# A nanobody against a PRC-barrel domain

An arginine on a short helix marked the site, flanked by strands bearing valines and leucines and by loops bearing lysines. The target was a PRC-barrel domain-containing protein from Thermococci, and the binder a 124-residue nanobody.

Target sequence: MVMRLSAIYGKQIYNTKGNYVGYVDEVLIEIDQGCGRVLALVLPGEKVGVPYDRVTAIGDIILVRAKEE

Starting nanobody: QVQLVESGGGLVQPGGSLRLSCAASGFTVSTYDMAWFRQAPGKEREGVSWLLTIGNLTTYVDSVKDRFTISRHNANNTVYLQMNMLKPEDTAIYYCAAAKDVELWGREEYYDYWGQGTQVTVSS

Predicted structure:
Amino acid sequence: MVMRLSAIYGKQIYNTKGNYVGYVDEVLIEIDQGCGRVLALVLPGEKVGVPYDRVTAIGDIILVRAKEE
Amino acid sequence: QVQLVESGGGLVQPGGSLRLSCAASGFTVSTYDMAWFRQAPGKEREGVSWLLTIGNLTTYVDSVKDRFTISRHNANNTVYLQMNMLKPEDTAIYYCAAAKDVELWGREEYYDYWGQGTQVTVSS
Repeated sequence: MVMRLSAIYGKQIYNTKGNYVGYVDEVLIEIDQGCGRVLALVLPGEKVGVPYDRVTAIGDIILVRAKEE
Repeated sequence: QVQLVESGGGLVQPGGSLRLSCAASGFTVSTYDMAWFRQAPGKEREGVSWLLTIGNLTTYVDSVKDRFTISRHNANNTVYLQMNMLKPEDTAIYYCAAAKDVELWGREEYYDYWGQGTQVTVSS
């Protein structure tokens, strides 16, 4: 699936338990000789974010795997 | 049995350097999200630096960026925090933490394993 970064900025992020996590302020990508992958979605104000391998779905909102236990 | 043991803290003058070590046992550090947190006197514990499994991404809070470097040495299963250009406001107990699965890397409640902490004091 191909998605534009402009479609991701500002999307709300919820976890799989239904709790609000934040919204996308920046996207960190790894660029390696014309090949790129998303590493993280960064939240405003905290300088921290969600590792992208925890994202389970992207639609009207972004869904991330909730911490178990 | 999972265990994290920090070492390398001490007293240092402003502008000085220290290297903290976090020796891990019971798991392989390269398969966990690793972090350093710190707690200054009278303040809540806060995140400092993270080394994530995805992409081996290293990240830092702005106040330590370009002064602190987090790294991993897999042969001895140890994570390091190199702290340069230390300031009095860096004075705190520094904790190593590990998690298999974080939602947000900056929240301490997502970390399952913690070391005992090591004191860093920056004073003239």

All structures were modelled, and their effects on binding are computed estimates, untested by experiment. Numbering runs sequentially along each chain rather than by an antibody scheme, and every change refers to the binder.

## CDR3 and the rim of the site

The first candidate, p.Val102Leu, replaced a valine resting on target Pro51. It was predicted to be favorable for binding and became the best design so far. Leucine only grazed target Pro51 and Arg54, but binder Trp105 reached target Val42, and a backbone hydrogen bond to target Lys67 passed from binder Asp101 to Lys100. The gain may have come from the loop resettling.

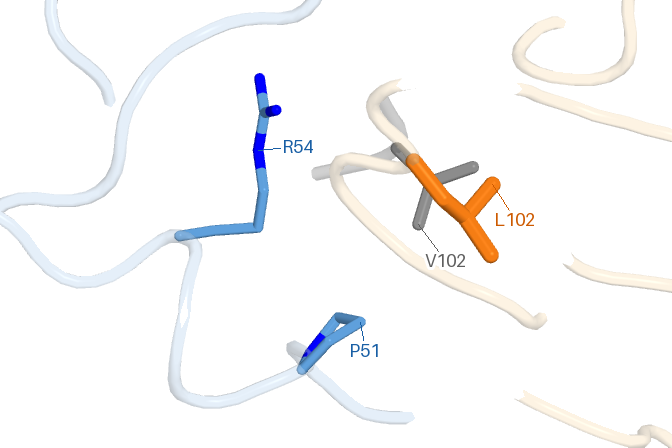
The p.Val102Leu change by target Pro51 and Arg54, with the old side chain gray, the new one orange and target residues blue. These views use one predicted model apiece and draw its polar contacts as dashes; the text goes by what most predictions agree on, which may be fewer bonds.

In p.Arg107Asp + p.Tyr110Leu, the arginine had brushed target Val21 and the tyrosine had lain against target Lys67. Predicted binding was enhanced, and both changes were kept. Leu110 still met that lysine, Asp107 found no lasting partner, and binder Trp105 left target Val42. The contacts did not explain the gain.

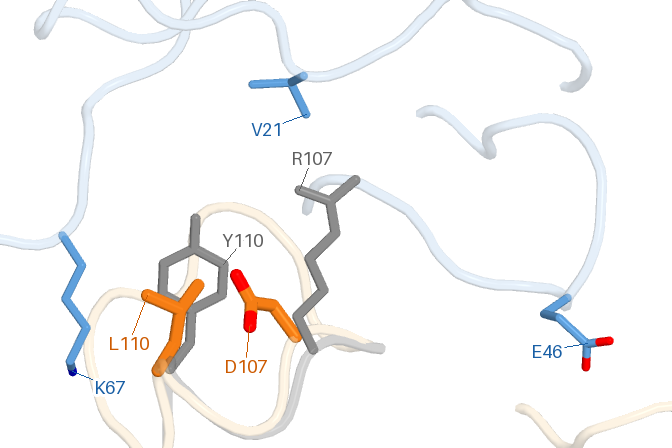
The p.Arg107Asp + p.Tyr110Leu changes with target Val21, Glu46 and Lys67.

Next, p.Leu102Thr altered the leucine skimming target Pro51 and Arg54. In this variant the modelled interaction was preserved, and leucine stayed. Threonine made the same faint contacts, while binder Glu103 reached target Val64. The position apparently did not require a purely hydrophobic side chain.

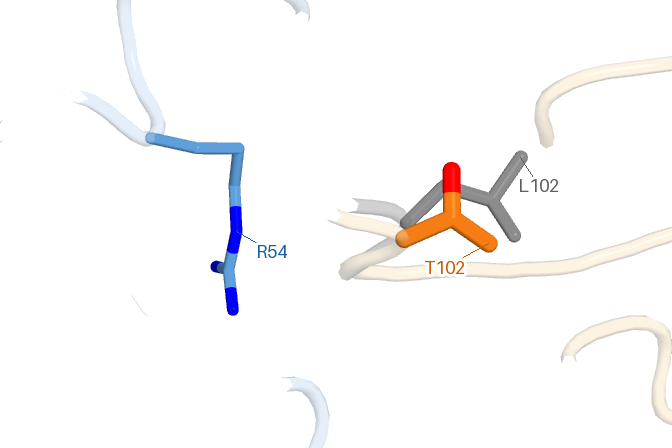
The p.Leu102Thr change beside target Arg54.

## The helix and the central strand

The candidate p.Ile54Phe + p.Gly106Met changed a CDR2 isoleucine lying on target Leu39, Tyr52 and Asp53, and a glycine just touching target Val48. It was classed as strongly affinity-reducing in the prediction. Phe54 kept those partners and Met106 pressed on target Val48, but binder Asp62 and Leu104 lost target Lys47 and Leu43, respectively. Added bulk at either position may have shifted the fit.

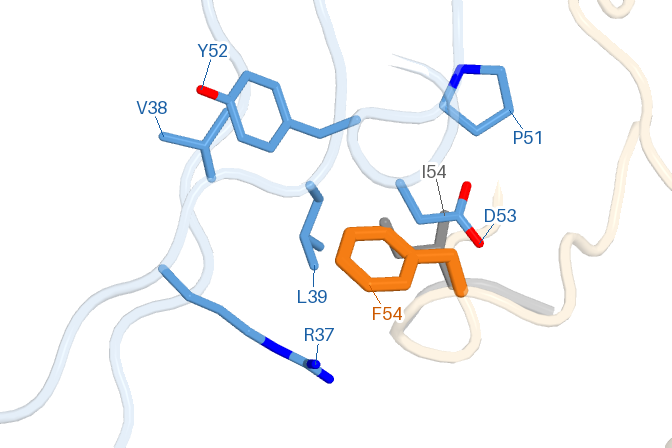
The p.Ile54Phe change among target Leu39, Tyr52, Asp53 and their neighbors.

In p.Leu104Ser + p.Trp105Asn, the leucine had covered target Leu43, Val48 and Gly49. The tryptophan had spanned target Ala40 and Val48 through Pro51, hydrogen-bonding to the backbones of Lys47 and Gly49. Predicted affinity fell far below that of the best design so far. No reliable pose emerged, probably because two small polar residues could not replace so much hydrophobic surface.

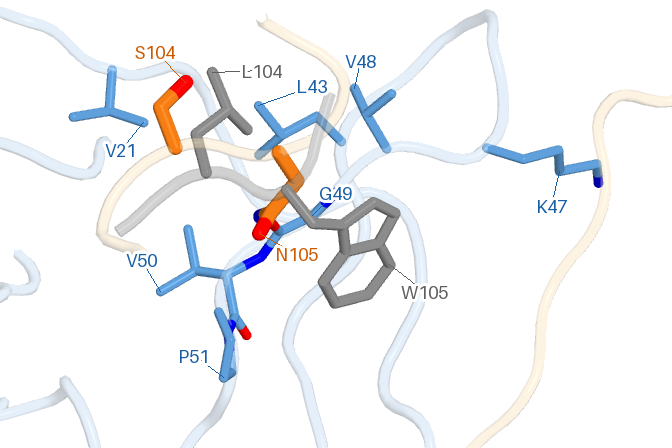
The p.Leu104Ser + p.Trp105Asn variant laid onto the earlier pose, by target Leu43 and Lys47 through Pro51.

The pair p.Leu57Phe + p.Leu104Arg replaced one leucine on target Leu28 and Leu39, and another on target Leu43, Val48 and Gly49. It was predicted to be unfavorable for binding. Phe57 retained both partners; Arg104 hydrogen-bonded to the backbone of target Val21 and kept Leu43 and Val48, but not Gly49. A charge on this nonpolar patch may have been costly, though the phenylalanine could also have been responsible.

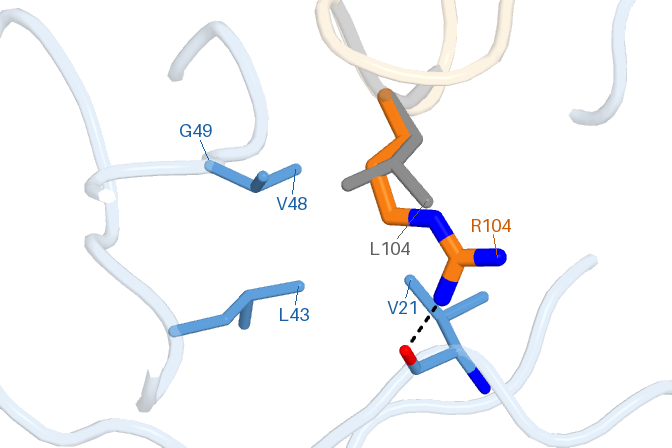
The p.Leu104Arg change with target Val21, Leu43, Val48 and Gly49.

## CDR3 between the lysine-bearing loops

With p.Lys100Glu, the charge was reversed on a residue whose backbone bonded to target Lys67. Predicted binding was diminished. Glutamate scarcely reached that lysine, and binder Asp62 lost target Lys47. An opposite charge apparently did not make up for the lost backbone bond.

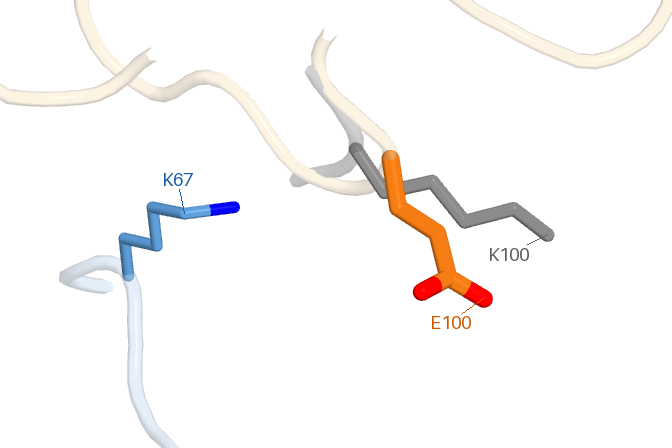
The p.Lys100Glu change near target Lys67.

The single change p.Leu104Tyr again replaced the leucine over target Leu43, Val48 and Gly49. The modelled interaction was strengthened, giving a new best design so far. Tyrosine lay against target Val21 and Lys47 instead. Binder Gly106 gained a backbone-to-backbone bond with that lysine as Asp62 released it, and binder Ile54 reached target Pro51. The ring probably suited both the valine and the lysine's hydrocarbon stem.

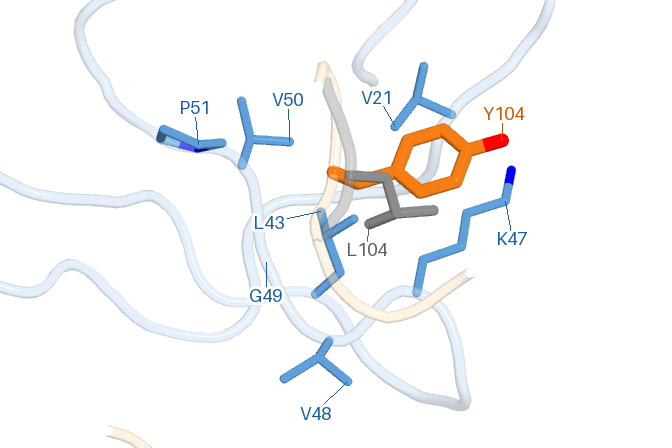
The p.Leu104Tyr change by target Val21, Leu43 and Lys47 through Pro51.

## Both flanks of the central strand

In p.Leu57Met + p.Asp101Ser, the leucine had contacted target Leu28, while the aspartate had only skirted target Arg54 and Lys67. The prediction classed the pair as strongly affinity-reducing. Yet Met57 extended to target Leu39 and Ala40, binder Tyr104 gained target Val50, and Ser101 kept the faint contacts. Removing an acid near two basic residues may have mattered, but neither change was isolated.

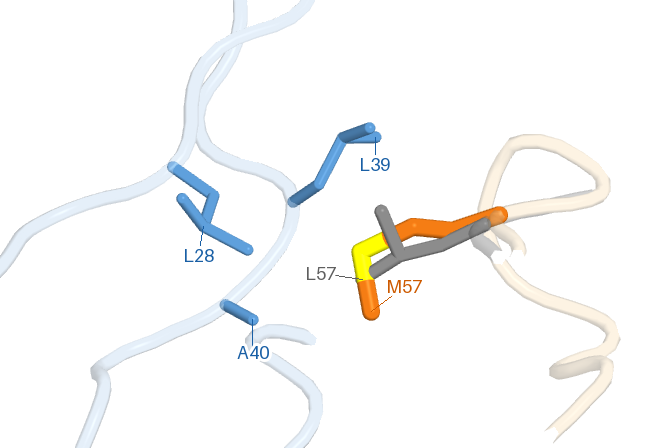
The p.Leu57Met change with target Leu28, Leu39 and Ala40.

Two glycines changed in p.Gly55Lys + p.Gly106Trp, the first lightly touching target Glu30, Arg37 and Leu39, the second bonded to the backbone of target Lys47. Expected affinity dropped far below that of the best design so far. The binder could not be placed with confidence. Glycine permits close approach and unusual backbone angles, which either position may have needed.

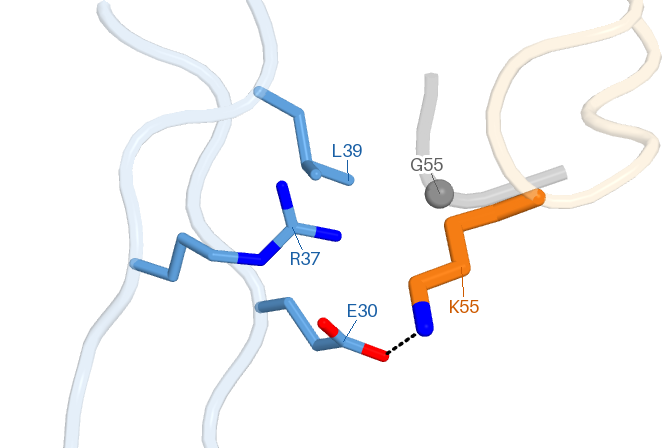
The p.Gly55Lys change near target Glu30, Arg37 and Leu39.

The candidate p.Trp105Tyr + p.Leu110Asp replaced the tryptophan across the target's central strand and the leucine against target Lys67. It was predicted to be highly unfavorable for binding. Its pose was uncertain, so no new salt bridge could be inferred. The smaller ring, the lost leucine packing, or both may have been the cause.

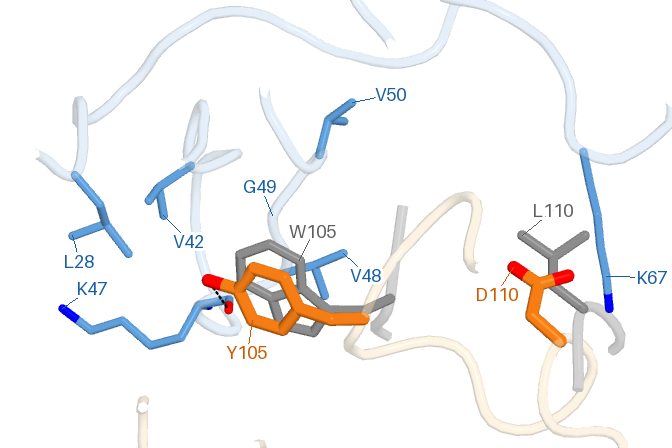
The p.Trp105Tyr + p.Leu110Asp changes with target Lys47 through Val50, Leu28, Val42 and Lys67.

## CDR3 around the arginine and the target's tail

In p.Leu102Gly + p.Glu103Ser, the leucine had grazed target Pro51 and Arg54. The glutamate had rested on target Ala66 and hydrogen-bonded to target Asn15 and the Lys67 backbone. Predicted binding was greatly diminished, and no dependable pose remained. Serine was probably too short to bridge those partners, and glycine may have loosened the loop.

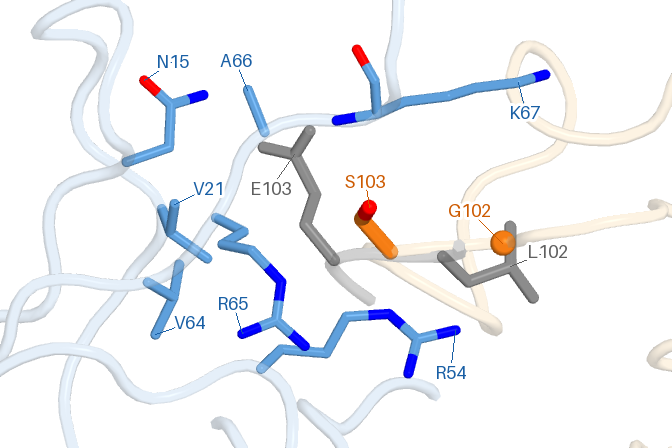
The p.Leu102Gly + p.Glu103Ser changes near target Asn15, Arg54, Ala66 and Lys67.

With p.Tyr104His, a different ring replaced the one on target Val21 and Lys47. The modelled interaction was greatly weakened. Histidine held no steady contact, and binder Glu103 and Trp105 lost target Ala66 and Val50, respectively. Since leucine had also packed here, histidine was probably too polar for this surface.

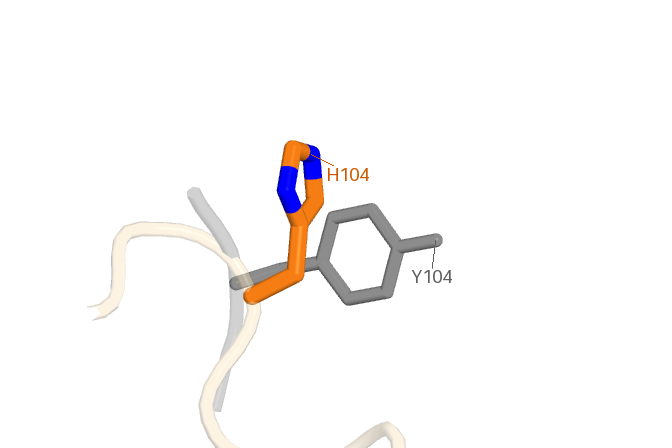
The p.Tyr104His change, with the old binder laid onto the new pose and no target residue close enough to draw.

The change p.Leu102Phe enlarged the residue at the edge of target Pro51 and Arg54. It was classed as strongly affinity-reducing in the model. Phenylalanine packed on both and bonded to the arginine through its backbone, while binder Asp33 formed a salt bridge to that arginine. However, binder Ile54 lost target Pro51 and Lys100 lost its bond to target Lys67. The ring may have displaced its neighbors where leucine and threonine had fitted.

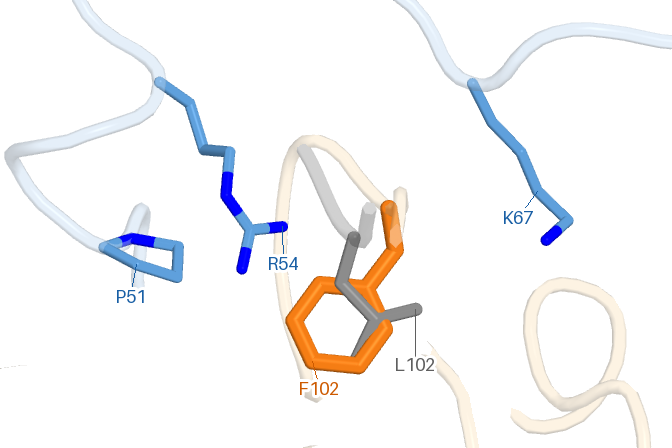
The p.Leu102Phe change with target Pro51, Arg54 and Lys67.

Next door, p.Asp101Trp replaced the aspartate loosely adjoining target Arg54 and Lys67. Predicted affinity was lower than that of the best design so far. Tryptophan packed on both and on target Arg65, also bonding to the latter's backbone. Despite further gains elsewhere, binder Lys100 lost its bond to target Lys67, and Tyr104 and Gly106 lost target Lys47. The new contacts seemed to come at the expense of the loop's existing seating.

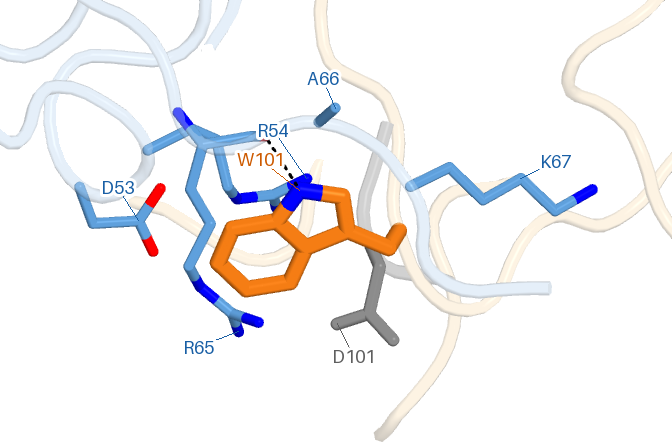
The p.Asp101Trp change by target Asp53, Arg54 and Arg65 through Lys67.

## Across the site, from helix to sheet

The candidate p.Ile54Tyr changed the isoleucine set among target Leu39, Pro51, Tyr52 and Asp53. It was predicted to be unfavorable for binding. Tyrosine kept all but the proline; binder Asp33 paired with target Arg54, but Glu103 lost target Ala66. Together with the earlier phenylalanine variant, this suggested a spot better shaped for a branched aliphatic side chain.

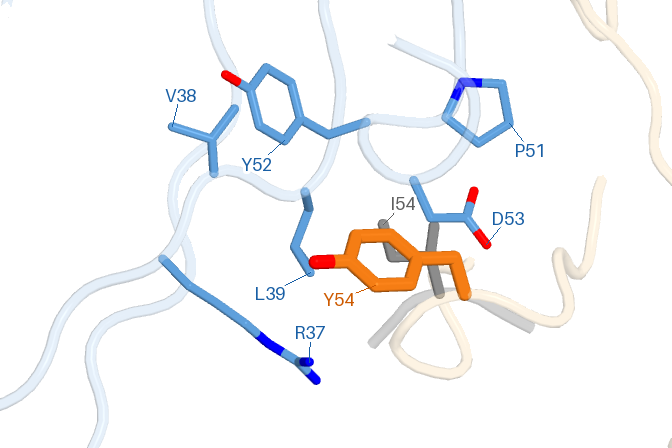
The p.Ile54Tyr change among target Leu39, Pro51, Tyr52, Asp53 and their neighbors.

Alone, p.Glu103Asn replaced the glutamate linking target Asn15, Ala66 and Lys67. Predicted binding was sharply diminished, with no trustworthy pose. Asparagine can hydrogen-bond but is shorter and neutral, so reach, charge or both probably mattered.

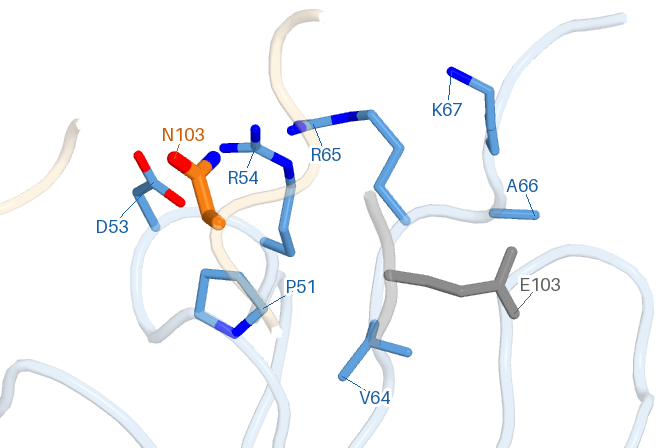
The p.Glu103Asn variant laid onto the earlier pose, near target Arg54 and Val64 through Lys67.

Then p.Trp105Ser removed the indole covering target Ala40 and Val48 through Pro51. The modelled interaction was severely weakened, and the binder's placement became uncertain. Serine could in principle keep the backbone bond to target Gly49, so lost ring packing was the likely cause, consistent with both earlier variants here.

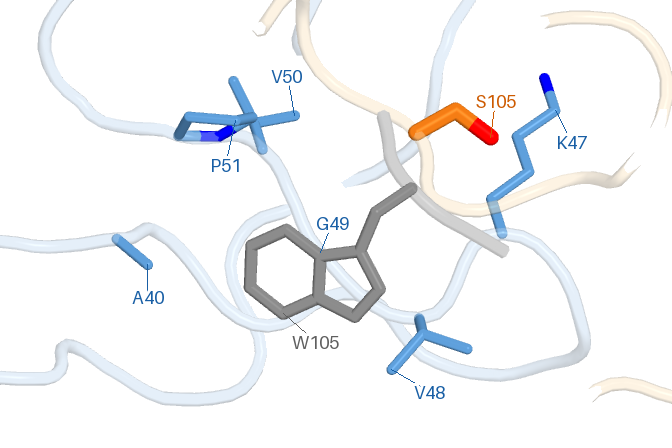
The p.Trp105Ser variant laid onto the earlier pose, by target Ala40 and Lys47 through Pro51.

In p.Thr58Arg + p.Thr59Tyr, neither CDR2 threonine had held a steady target contact. The prediction classed the pair as affinity-enhancing, and both were kept. Tyr59 settled on target Leu28, Val42 and Val48, while Arg58 found no steady partner. Binder Leu57 regained target Leu39 as Ile54 left target Pro51. Covering that hydrophobic patch was a plausible reason, although the tyrosine was never tested alone.

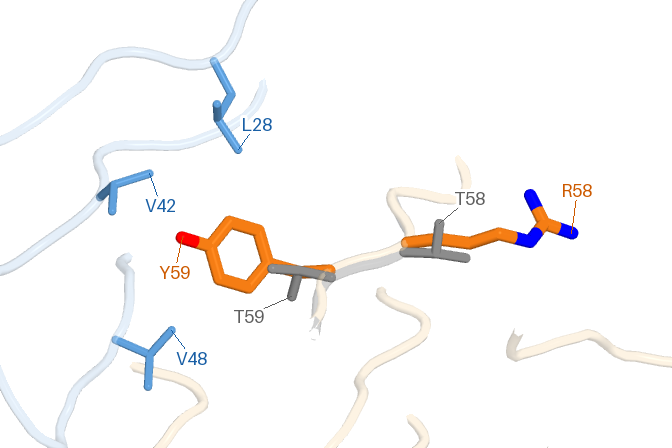
The p.Thr58Arg + p.Thr59Tyr changes with target Leu28, Val42 and Val48.

## The whole interface

The best design overall carried p.Thr58Arg + p.Thr59Tyr + p.Val102Leu + p.Leu104Tyr + p.Arg107Asp + p.Tyr110Leu. It was predicted to bind far better than the starting nanobody, with a confidently modelled interface.

Final nanobody: QVQLVESGGGLVQPGGSLRLSCAASGFTVSTYDMAWFRQAPGKEREGVSWLLTIGNLRYYVDSVKDRFTISRHNANNTVYLQMNMLKPEDTAIYYCAAAKDLEYWGDEELYDYWGQGTQVTVSS

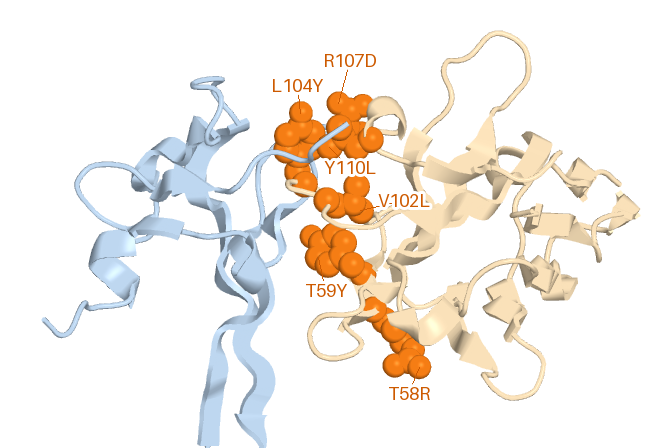
The final complex, with the target pale blue, the binder pale orange and the changed side chains as orange spheres.

The predictions favored a hydrophobic center: binder Trp105 across target Ala40 and Val48 through Pro51, Tyr104 on target Val21 and Lys47, and backbone bonds from binder Trp105 and Gly106 to target Gly49 and Lys47. In CDR2, they favored aliphatic Ile54 and Leu57 around target Leu39, with Tyr59 over target Leu28, Val42 and Val48.

At the rim, they favored the long, acidic binder Glu103 between target Asn15 and Lys67. The final model also paired binder Asp101 with target Arg54, and held target Lys67 with binder Leu110, Asp112 and the Lys100 backbone. Binder position 102 suited leucine or threonine.

The predictions argued against shrinking binder Glu103 or Trp105, and against glutamate at 100, histidine at 104, or aromatic rings at 54, 101 and 102. Enlarging binder Gly55 or Gly106 also looked risky, though only paired changes tested it. Extra contacts repeatedly failed to improve predicted binding when established ones were lost.